Scientist: How does a binder grip a largely greasy helical surface while satisfying the charges along its edges? The target is a bacterial HTH arsR-type domain-containing protein: MAVRQMAPDGRDHDLTPPVPSQNGKCARLDAEELMLRAQDASNLMKALAHEGRLMILCHLSSGEKSVTELENLLESRQAAVSQQLARLRLEGLVSSRREGKAIYYTLSDPRARRLIEVVYEMFCSTD

The starting design is a 65-residue minibinder: SRLEASRRALIGELEDIARTLLRILFRQLRRAGRDTPAARARARRRVQRFYQSLRNPIERAHAAV

Co-folded model of the target and the binder:
Amino acid sequence: MAVRQMAPDGRDHDLTPPVPSQNGKCARLDAEELMLRAQDASNLMKALAHEGRLMILCHLSSGEKSVTELENLLESRQAAVSQQLARLRLEGLVSSRREGKAIYYTLSDPRARRLIEVVYEMFCSTD
Amino acid sequence: SRLEASRRALIGELEDIARTLLRILFRQLRRAGRDTPAARARARRRVQRFYQSLRNPIERAHAAV
């Protein structure tokens, strides 16, 4: 499912016609709206198809974390983690807040959160 | 067509996710000393179910256009 940069997975569409439901959901999507939704889905999938970003998202599924906490969990340099977080924030998958001198990140896309929770369970399962 | 190319790109990206998940799971099996053919088969089945749960809606959405 697609992630939009501006808002959580709400309907944010620049096409004029409404989309009536025929097969229960999206029976009359035009090709342009499907392409926009496909682009959002592609952005999410590209983020998940990178081990470093996937591991960051998995660790964020249990709660917000600072860059330092993520470095420790991933045994990775702060600059590399910060670069991946900036990419994830640009894609709308995480958001940040400042508290004092620390910056904390959390998952901000409910569909990404759900997918990551399923992925995280794979890691927690004993084969 | 552009729509068909978009569908193929999404499926390709989903396949990349599945491969990434398997690499991580197999690494975890090796690190835990539990890397057996049976454990790998179970991991493959879990990833396959996840893959299909995402692929099927993509295929349905494109068929409905």

Colleague: It needs both shape and charge to match. All structures and outcomes here are a model's predictions, plausible but untested by measurement.

Scientist: Binder Val could replace Ile17, which lies in the first helix against target Met45, Leu48 and Ala49. Would p.Ile17Val be an upgrade for binding?

Colleague: Yes, a large predicted upgrade, making this mutant the best design so far. Valine keeps those partners, and its smaller size may let the helix settle closer. Binder Leu14, Thr20 and Ile24 gain packing against target Met45, Ala49 and Leu54 respectively, though binder Leu21 loses target Val119.

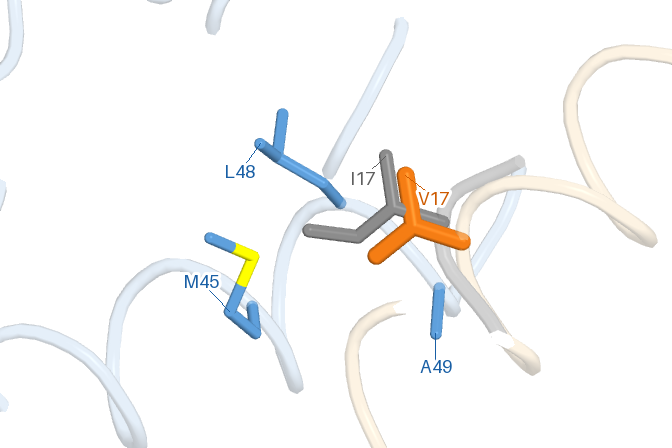
The p.Ile17Val swap beside target Met45, Leu48 and Ala49, with the old side chain gray, the new one orange and target residues blue. The close-ups each come from a single predicted structure, whose polar contacts are dashed; the description keeps to bonds found in a majority of the models.

Scientist: Binder Ile24 touches target Glu51, Leu54 and Phe123. Would you expect p.Ile24Tyr to destabilise the complex?

Colleague: Yes, severe destabilisation is predicted. No reliable binding arrangement emerges, perhaps because the broad, rigid ring cannot fit. Isoleucine stays.

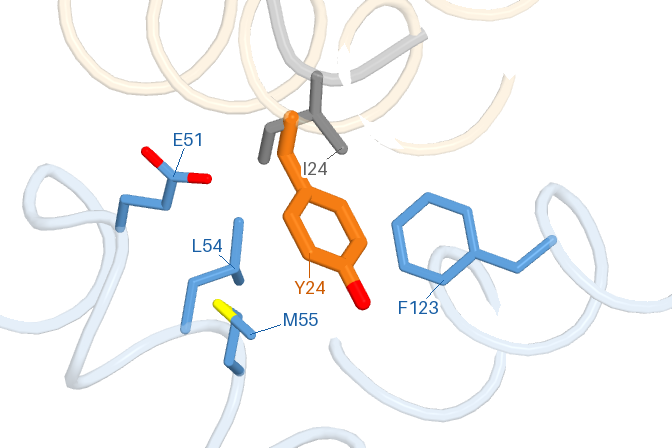
The p.Ile24Tyr swap beside target Glu51, Leu54, Met55 and Phe123.

Scientist: In the binder's second helix, Arg46 rests on target Met122 and hydrogen-bonds to its backbone and to target Ser125. Evaluate p.Arg46Tyr: better binder, worse or equivalent?

Colleague: Far worse in the prediction, with no dependable placement on the target. Tyrosine probably cannot reproduce arginine's reach and hydrogen bonding.

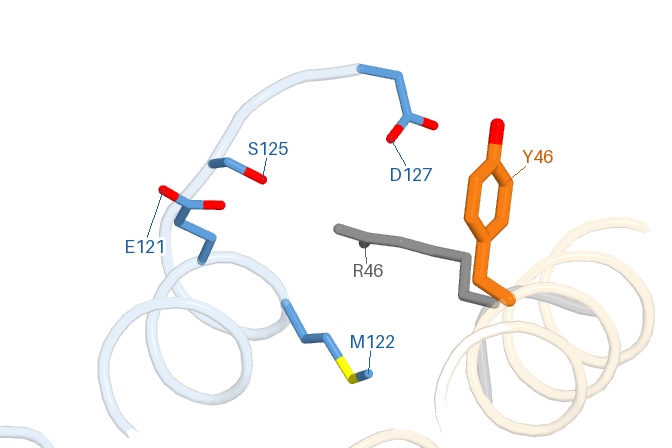
The p.Arg46Tyr mutant laid onto the earlier pose, with target Glu121, Met122, Ser125 and Asp127.

Scientist: Binder Leu14 contacts target Met45. Does p.Leu14Gln give better affinity than the best design so far?

Colleague: No, much poorer predicted affinity, and the docking becomes uncertain. A polar amide is probably costly in this greasy spot.

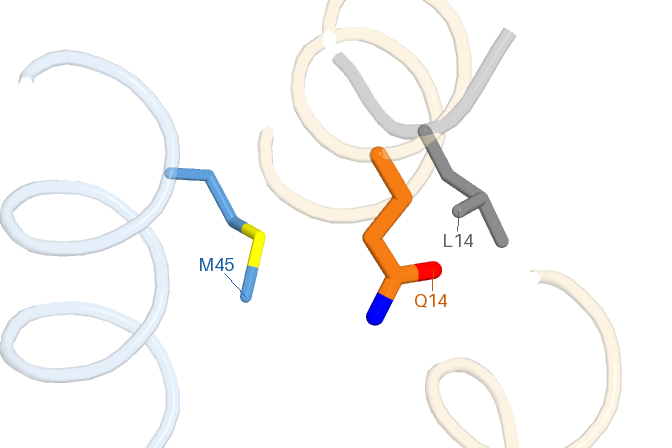
The p.Leu14Gln swap beside target Met45.

Scientist: Binder Arg27 forms a salt bridge with target Glu51. Does p.Arg27Glu give the target a stronger partner?

Colleague: No, a far weaker one is predicted. The glutamate finds no lasting contact, presumably because attraction has turned into repulsion.

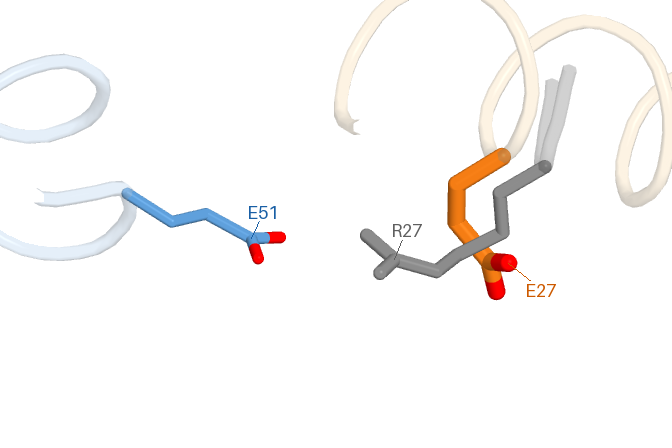
The p.Arg27Glu swap beside target Glu51.

Scientist: Return to binder Ile24, against target Glu51, Leu54 and Phe123. Claim: p.Ile24Lys and the best design so far bind about equally. True or false?

Colleague: True, as modelled, so isoleucine stays. Lysine touches target Glu51, Met55 and Phe123, its flexible hydrocarbon stem probably standing in for isoleucine. The binder shifts: its Gln28 gains a hydrogen bond to target Phe123's backbone, while its Glu13 loses a salt bridge to target Lys46.

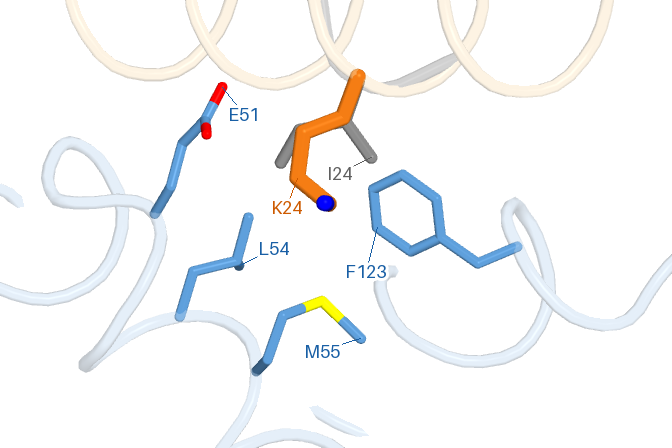
The p.Ile24Lys swap, old binder laid onto the new pose, with target Glu51, Leu54, Met55 and Phe123.

Scientist: Early in the first helix, binder Leu10 covers target Ala38, Ala41 and Ser42. Suppose someone swaps in p.Leu10Tyr. An upgrade?

Colleague: No, a predicted downgrade. Tyrosine meets target Ala41, Ser42 and Met45, while binder Glu13 loses its hydrogen bond to target Ser42 and its bridge to target Lys46. The ring may crowd its neighbour.

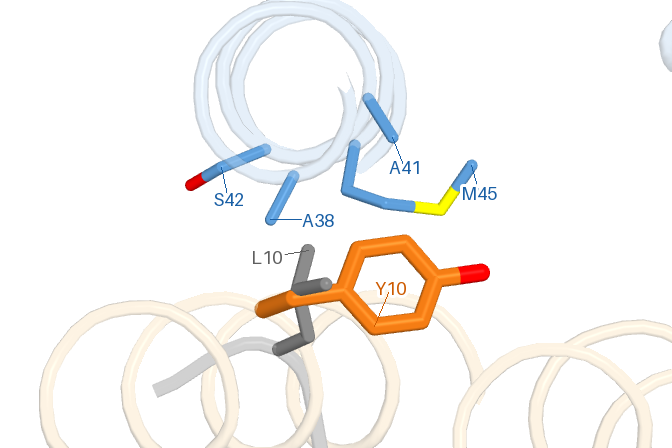
The p.Leu10Tyr swap beside target Ala38, Ala41, Ser42 and Met45.

Scientist: Would p.Leu10Ile, replacing that same leucine, destabilise the complex?

Colleague: Yes, the model expects a large loss of stability. Isoleucine retains only target Ala38. Branching nearer the backbone probably keeps it from spanning the patch.

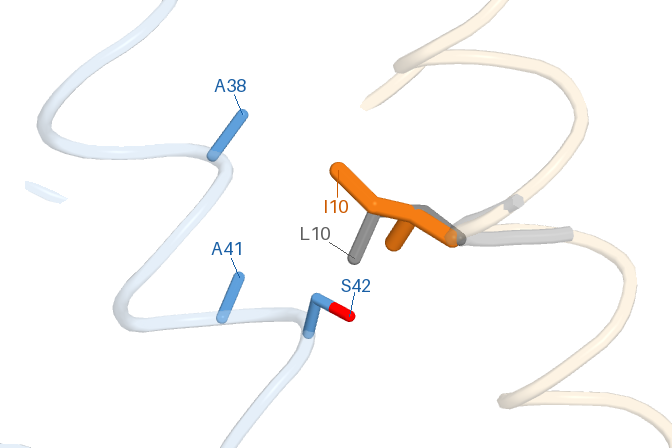
The p.Leu10Ile swap beside target Ala38, Ala41 and Ser42.

Scientist: Evaluate p.Leu10Ser over the same patch: better, worse or equivalent?

Colleague: A far worse binder, by prediction. Serine makes no persistent contact, the binder shifts, and its Val65 leaves target Leu34. Serine seems too small and polar, so leucine stays.

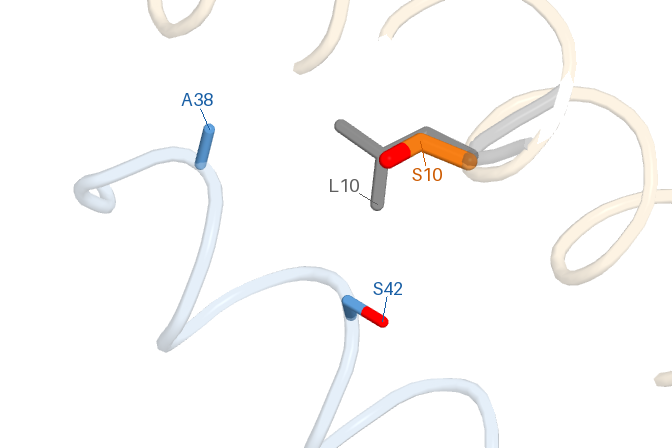
The p.Leu10Ser swap, old binder laid onto the new pose, with target Ala38 and Ser42.

Scientist: Binder Arg46 still engages target Met122 and Ser125. Does p.Arg46Met improve affinity?

Colleague: No, computed affinity is much poorer, and no convincing complex forms. Methionine is long and flexible but cannot donate those hydrogen bonds, suggesting that arginine's charged tip matters.

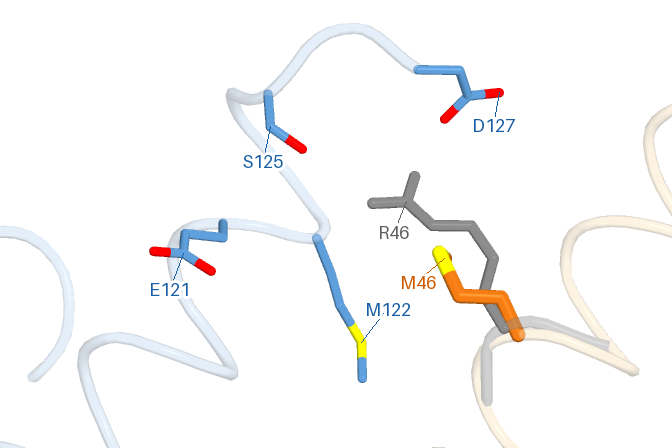
The p.Arg46Met mutant laid onto the earlier pose, with target Glu121, Met122, Ser125 and Asp127.

Scientist: Near the binder's end, His62 leans on target Leu34. Does p.His62Trp make a stronger partner?

Colleague: No, an equivalent one is predicted, so histidine stays. Tryptophan also reaches target Ala38, and binder Leu3 gains target Ala31, but binder Leu14 loses target Met45. These changes may cancel.

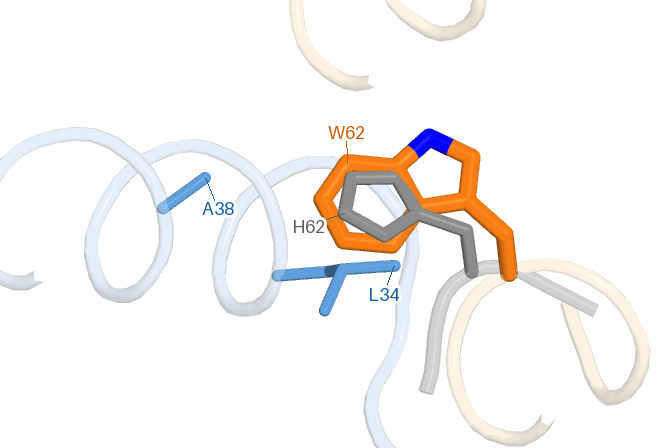
The p.His62Trp swap beside target Leu34 and Ala38.

Scientist: Binder Thr20 touches target Ala49 and Glu51 and hydrogen-bonds to that alanine's backbone. Claim: p.Thr20Lys leaves binding about equal. True or false?

Colleague: False; the mutant is predicted to bind far worse. Lysine keeps only the packing on target Ala49, and the binder shifts, drawing its Leu10 off target Ala41 and Ser42. There is probably too little room for a long side chain.

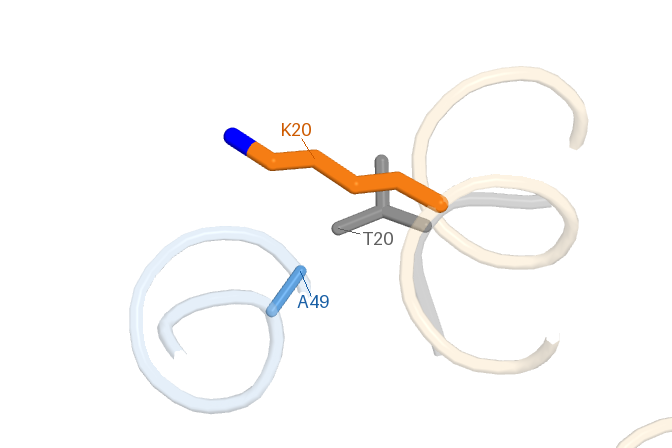
The p.Thr20Lys swap, old binder laid onto the new pose, with target Ala49.

Scientist: Next door, binder Leu21 sits against target Met122 and Phe123. Would p.Leu21Ile be an upgrade?

Colleague: Yes, a predicted upgrade, and it joins p.Ile17Val in the best design so far. Isoleucine keeps those contacts and adds target Val119, while binder Arg23 gains a salt bridge to target Glu51. The altered branching probably suits this hydrophobic surface.

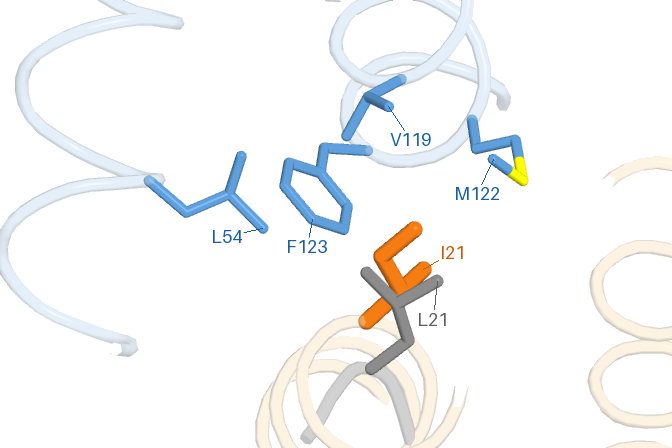
The p.Leu21Ile swap beside target Leu54, Val119, Met122 and Phe123.

Scientist: In this new background, binder His62 still touches target Leu34. Would p.His62Trp destabilise the complex?

Colleague: No, predicted stability stays about the same, and histidine remains. Tryptophan again adds target Ala38, but binder Arg23 loses its bridge to target Glu51. Extra bulk here seems to buy little.

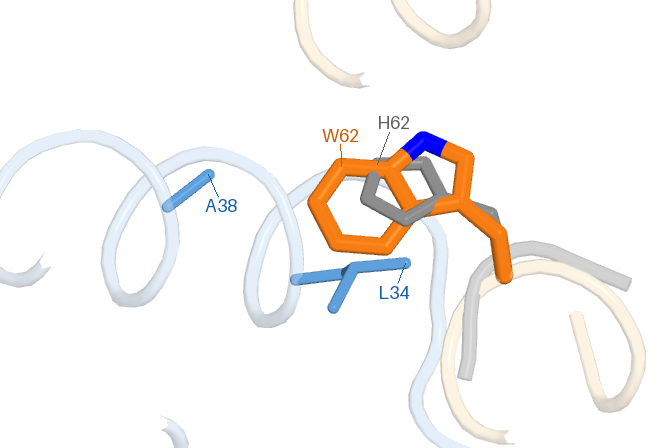
The p.His62Trp swap beside target Leu34 and Ala38.

Scientist: Late in the first helix, binder Arg31 lies against target Glu75 in a salt bridge. How does p.Arg31Lys rate: better, worse or equivalent?

Colleague: Equivalent in the model, so arginine stays. Lysine preserves that bridge, although binder Arg23 loses its own to target Glu51. Either positive side chain apparently serves.

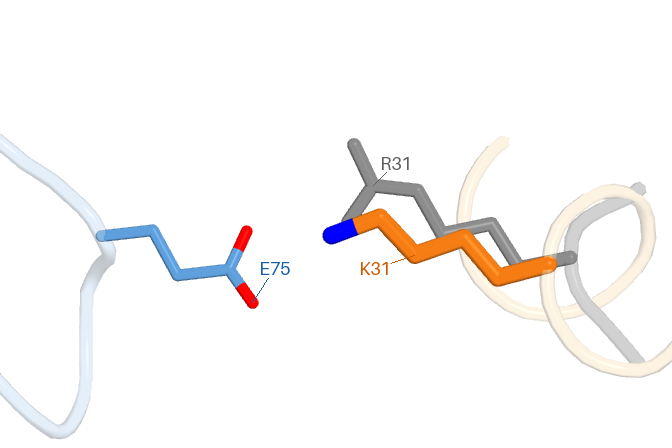
The p.Arg31Lys swap beside target Glu75.

Scientist: Binder Thr20 now contacts target Ala49, His50 and Glu51. Does p.Thr20Val give better affinity?

Colleague: No, about equal predicted affinity, and threonine is kept. Valine touches target Ala49 and Glu51, suggesting that compact shape matters more than the hydroxyl.

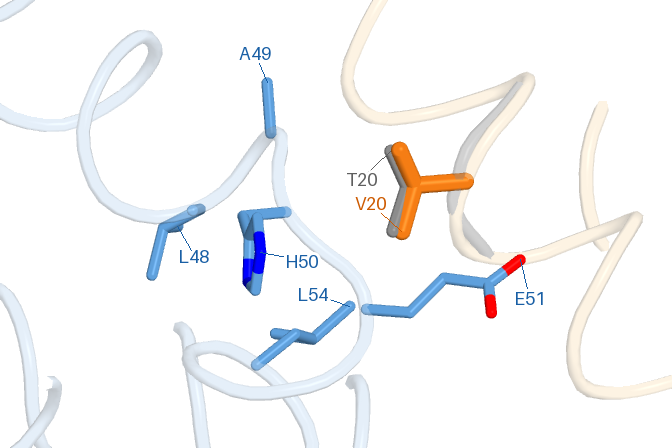
The p.Thr20Val swap beside target Leu48, Ala49, His50, Glu51 and Leu54.

Scientist: In the second helix, binder Ala61 only grazes target Leu34. Does p.Ala61Leu give the target a stronger partner?

Colleague: No, a weaker one is expected. Leucine finds no stable contact, binder Leu3 and His62 lose target Leu34, and binder Arg23 loses its salt bridge. The added bulk may disturb neighbouring packing.

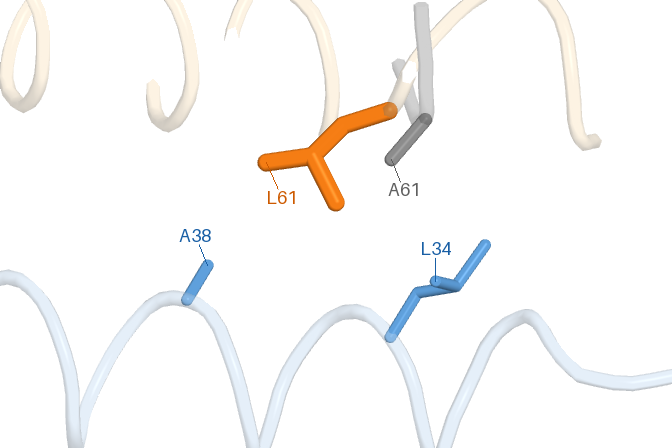
The p.Ala61Leu swap beside target Leu34 and Ala38.

Scientist: Binder Glu13 lies against target Ser42 and Lys46, making a hydrogen bond and a salt bridge respectively. Claim: p.Glu13Asp binds about as well as the best design so far. True or false?

Colleague: False; it is predicted to bind better, and the swap is carried forward. Aspartate keeps the hydrogen bond and rests against target Met45 and Lys46, without the salt bridge. A shorter side chain may fit more comfortably, but the contacts do not clearly explain the gain.

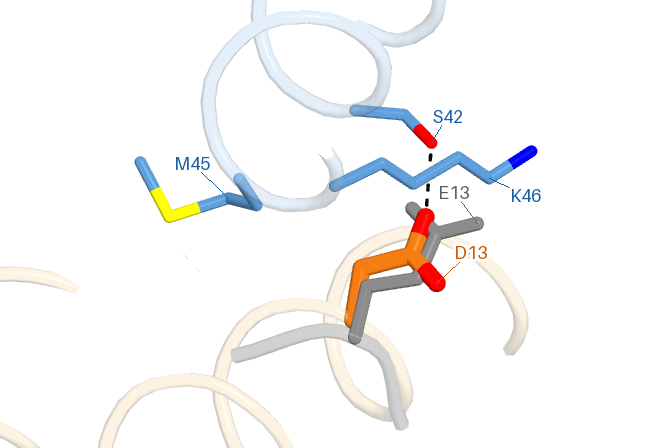
The p.Glu13Asp swap beside target Ser42, Met45 and Lys46.

Scientist: Binder Arg27 still pairs with target Glu51. Suppose someone swaps in p.Arg27Lys. Is that an upgrade?

Colleague: No, the prediction is more of a wash, so arginine stays. Lysine keeps the salt bridge, and binder Arg46 regains a hydrogen bond to target Ser125. Given the glutamate result, positive charge seems to be the requirement.

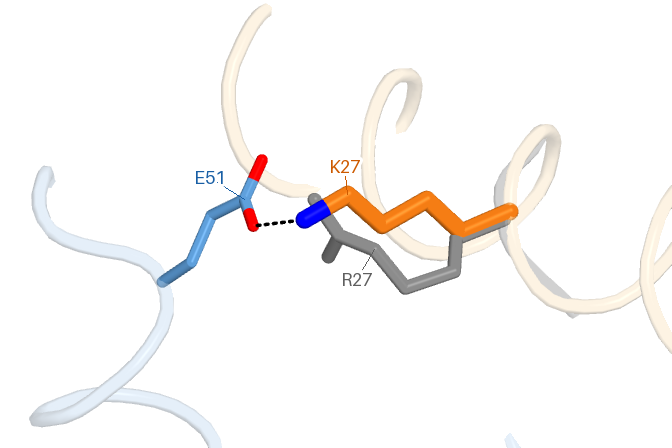
The p.Arg27Lys swap beside target Glu51.

Scientist: Which design comes out best overall?

Colleague: The one carrying p.Glu13Asp + p.Ile17Val + p.Leu21Ile, which has a confidently modelled interface and is predicted to bind far better than the start: SRLEASRRALIGDLEDVARTILRILFRQLRRAGRDTPAARARARRRVQRFYQSLRNPIERAHAAV

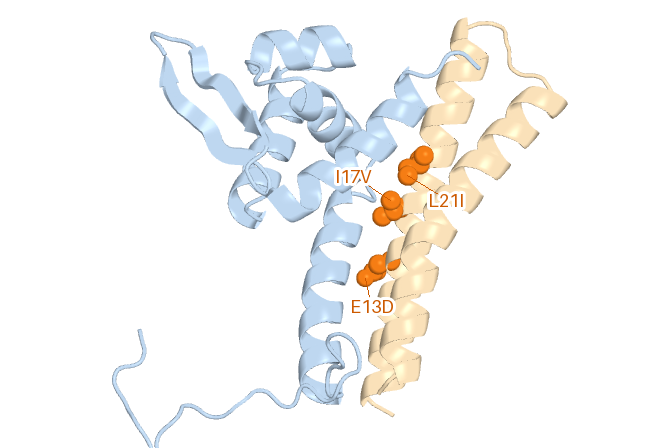
The final complex, target pale blue and binder pale orange, with side chains that differ from the start as orange spheres.

Scientist: What does this target want from a binder?

Colleague: The predictions favor closely fitted hydrophobic side chains along the binder's first helix: Leu10 over target Ala38, Ala41 and Ser42; Val17 against target Met45, Leu48 and Ala49; and Ile21 against target Val119, Met122 and Phe123. Binder position 20 suits compact threonine or valine, and position 24 accepts isoleucine or lysine. Binder Phe50 and Leu54 add packing around target Leu115, though no swap tests them.

Around that core, the predictions favor binder Asp13 by target Ser42, positive charges at binder positions 27 and 31 facing target Glu51 and Glu75, and binder Arg46 reaching target Met122's backbone. Of those charges, only position 27 is tested by reversal.

On the binder, they disfavor tyrosine, isoleucine or serine at 10, glutamine at 14, lysine at 20, tyrosine at 24, negative charge at 27, tyrosine or methionine at 46, and leucine at 61. The predicted gains come from small adjustments of length and branching, and none from added bulk.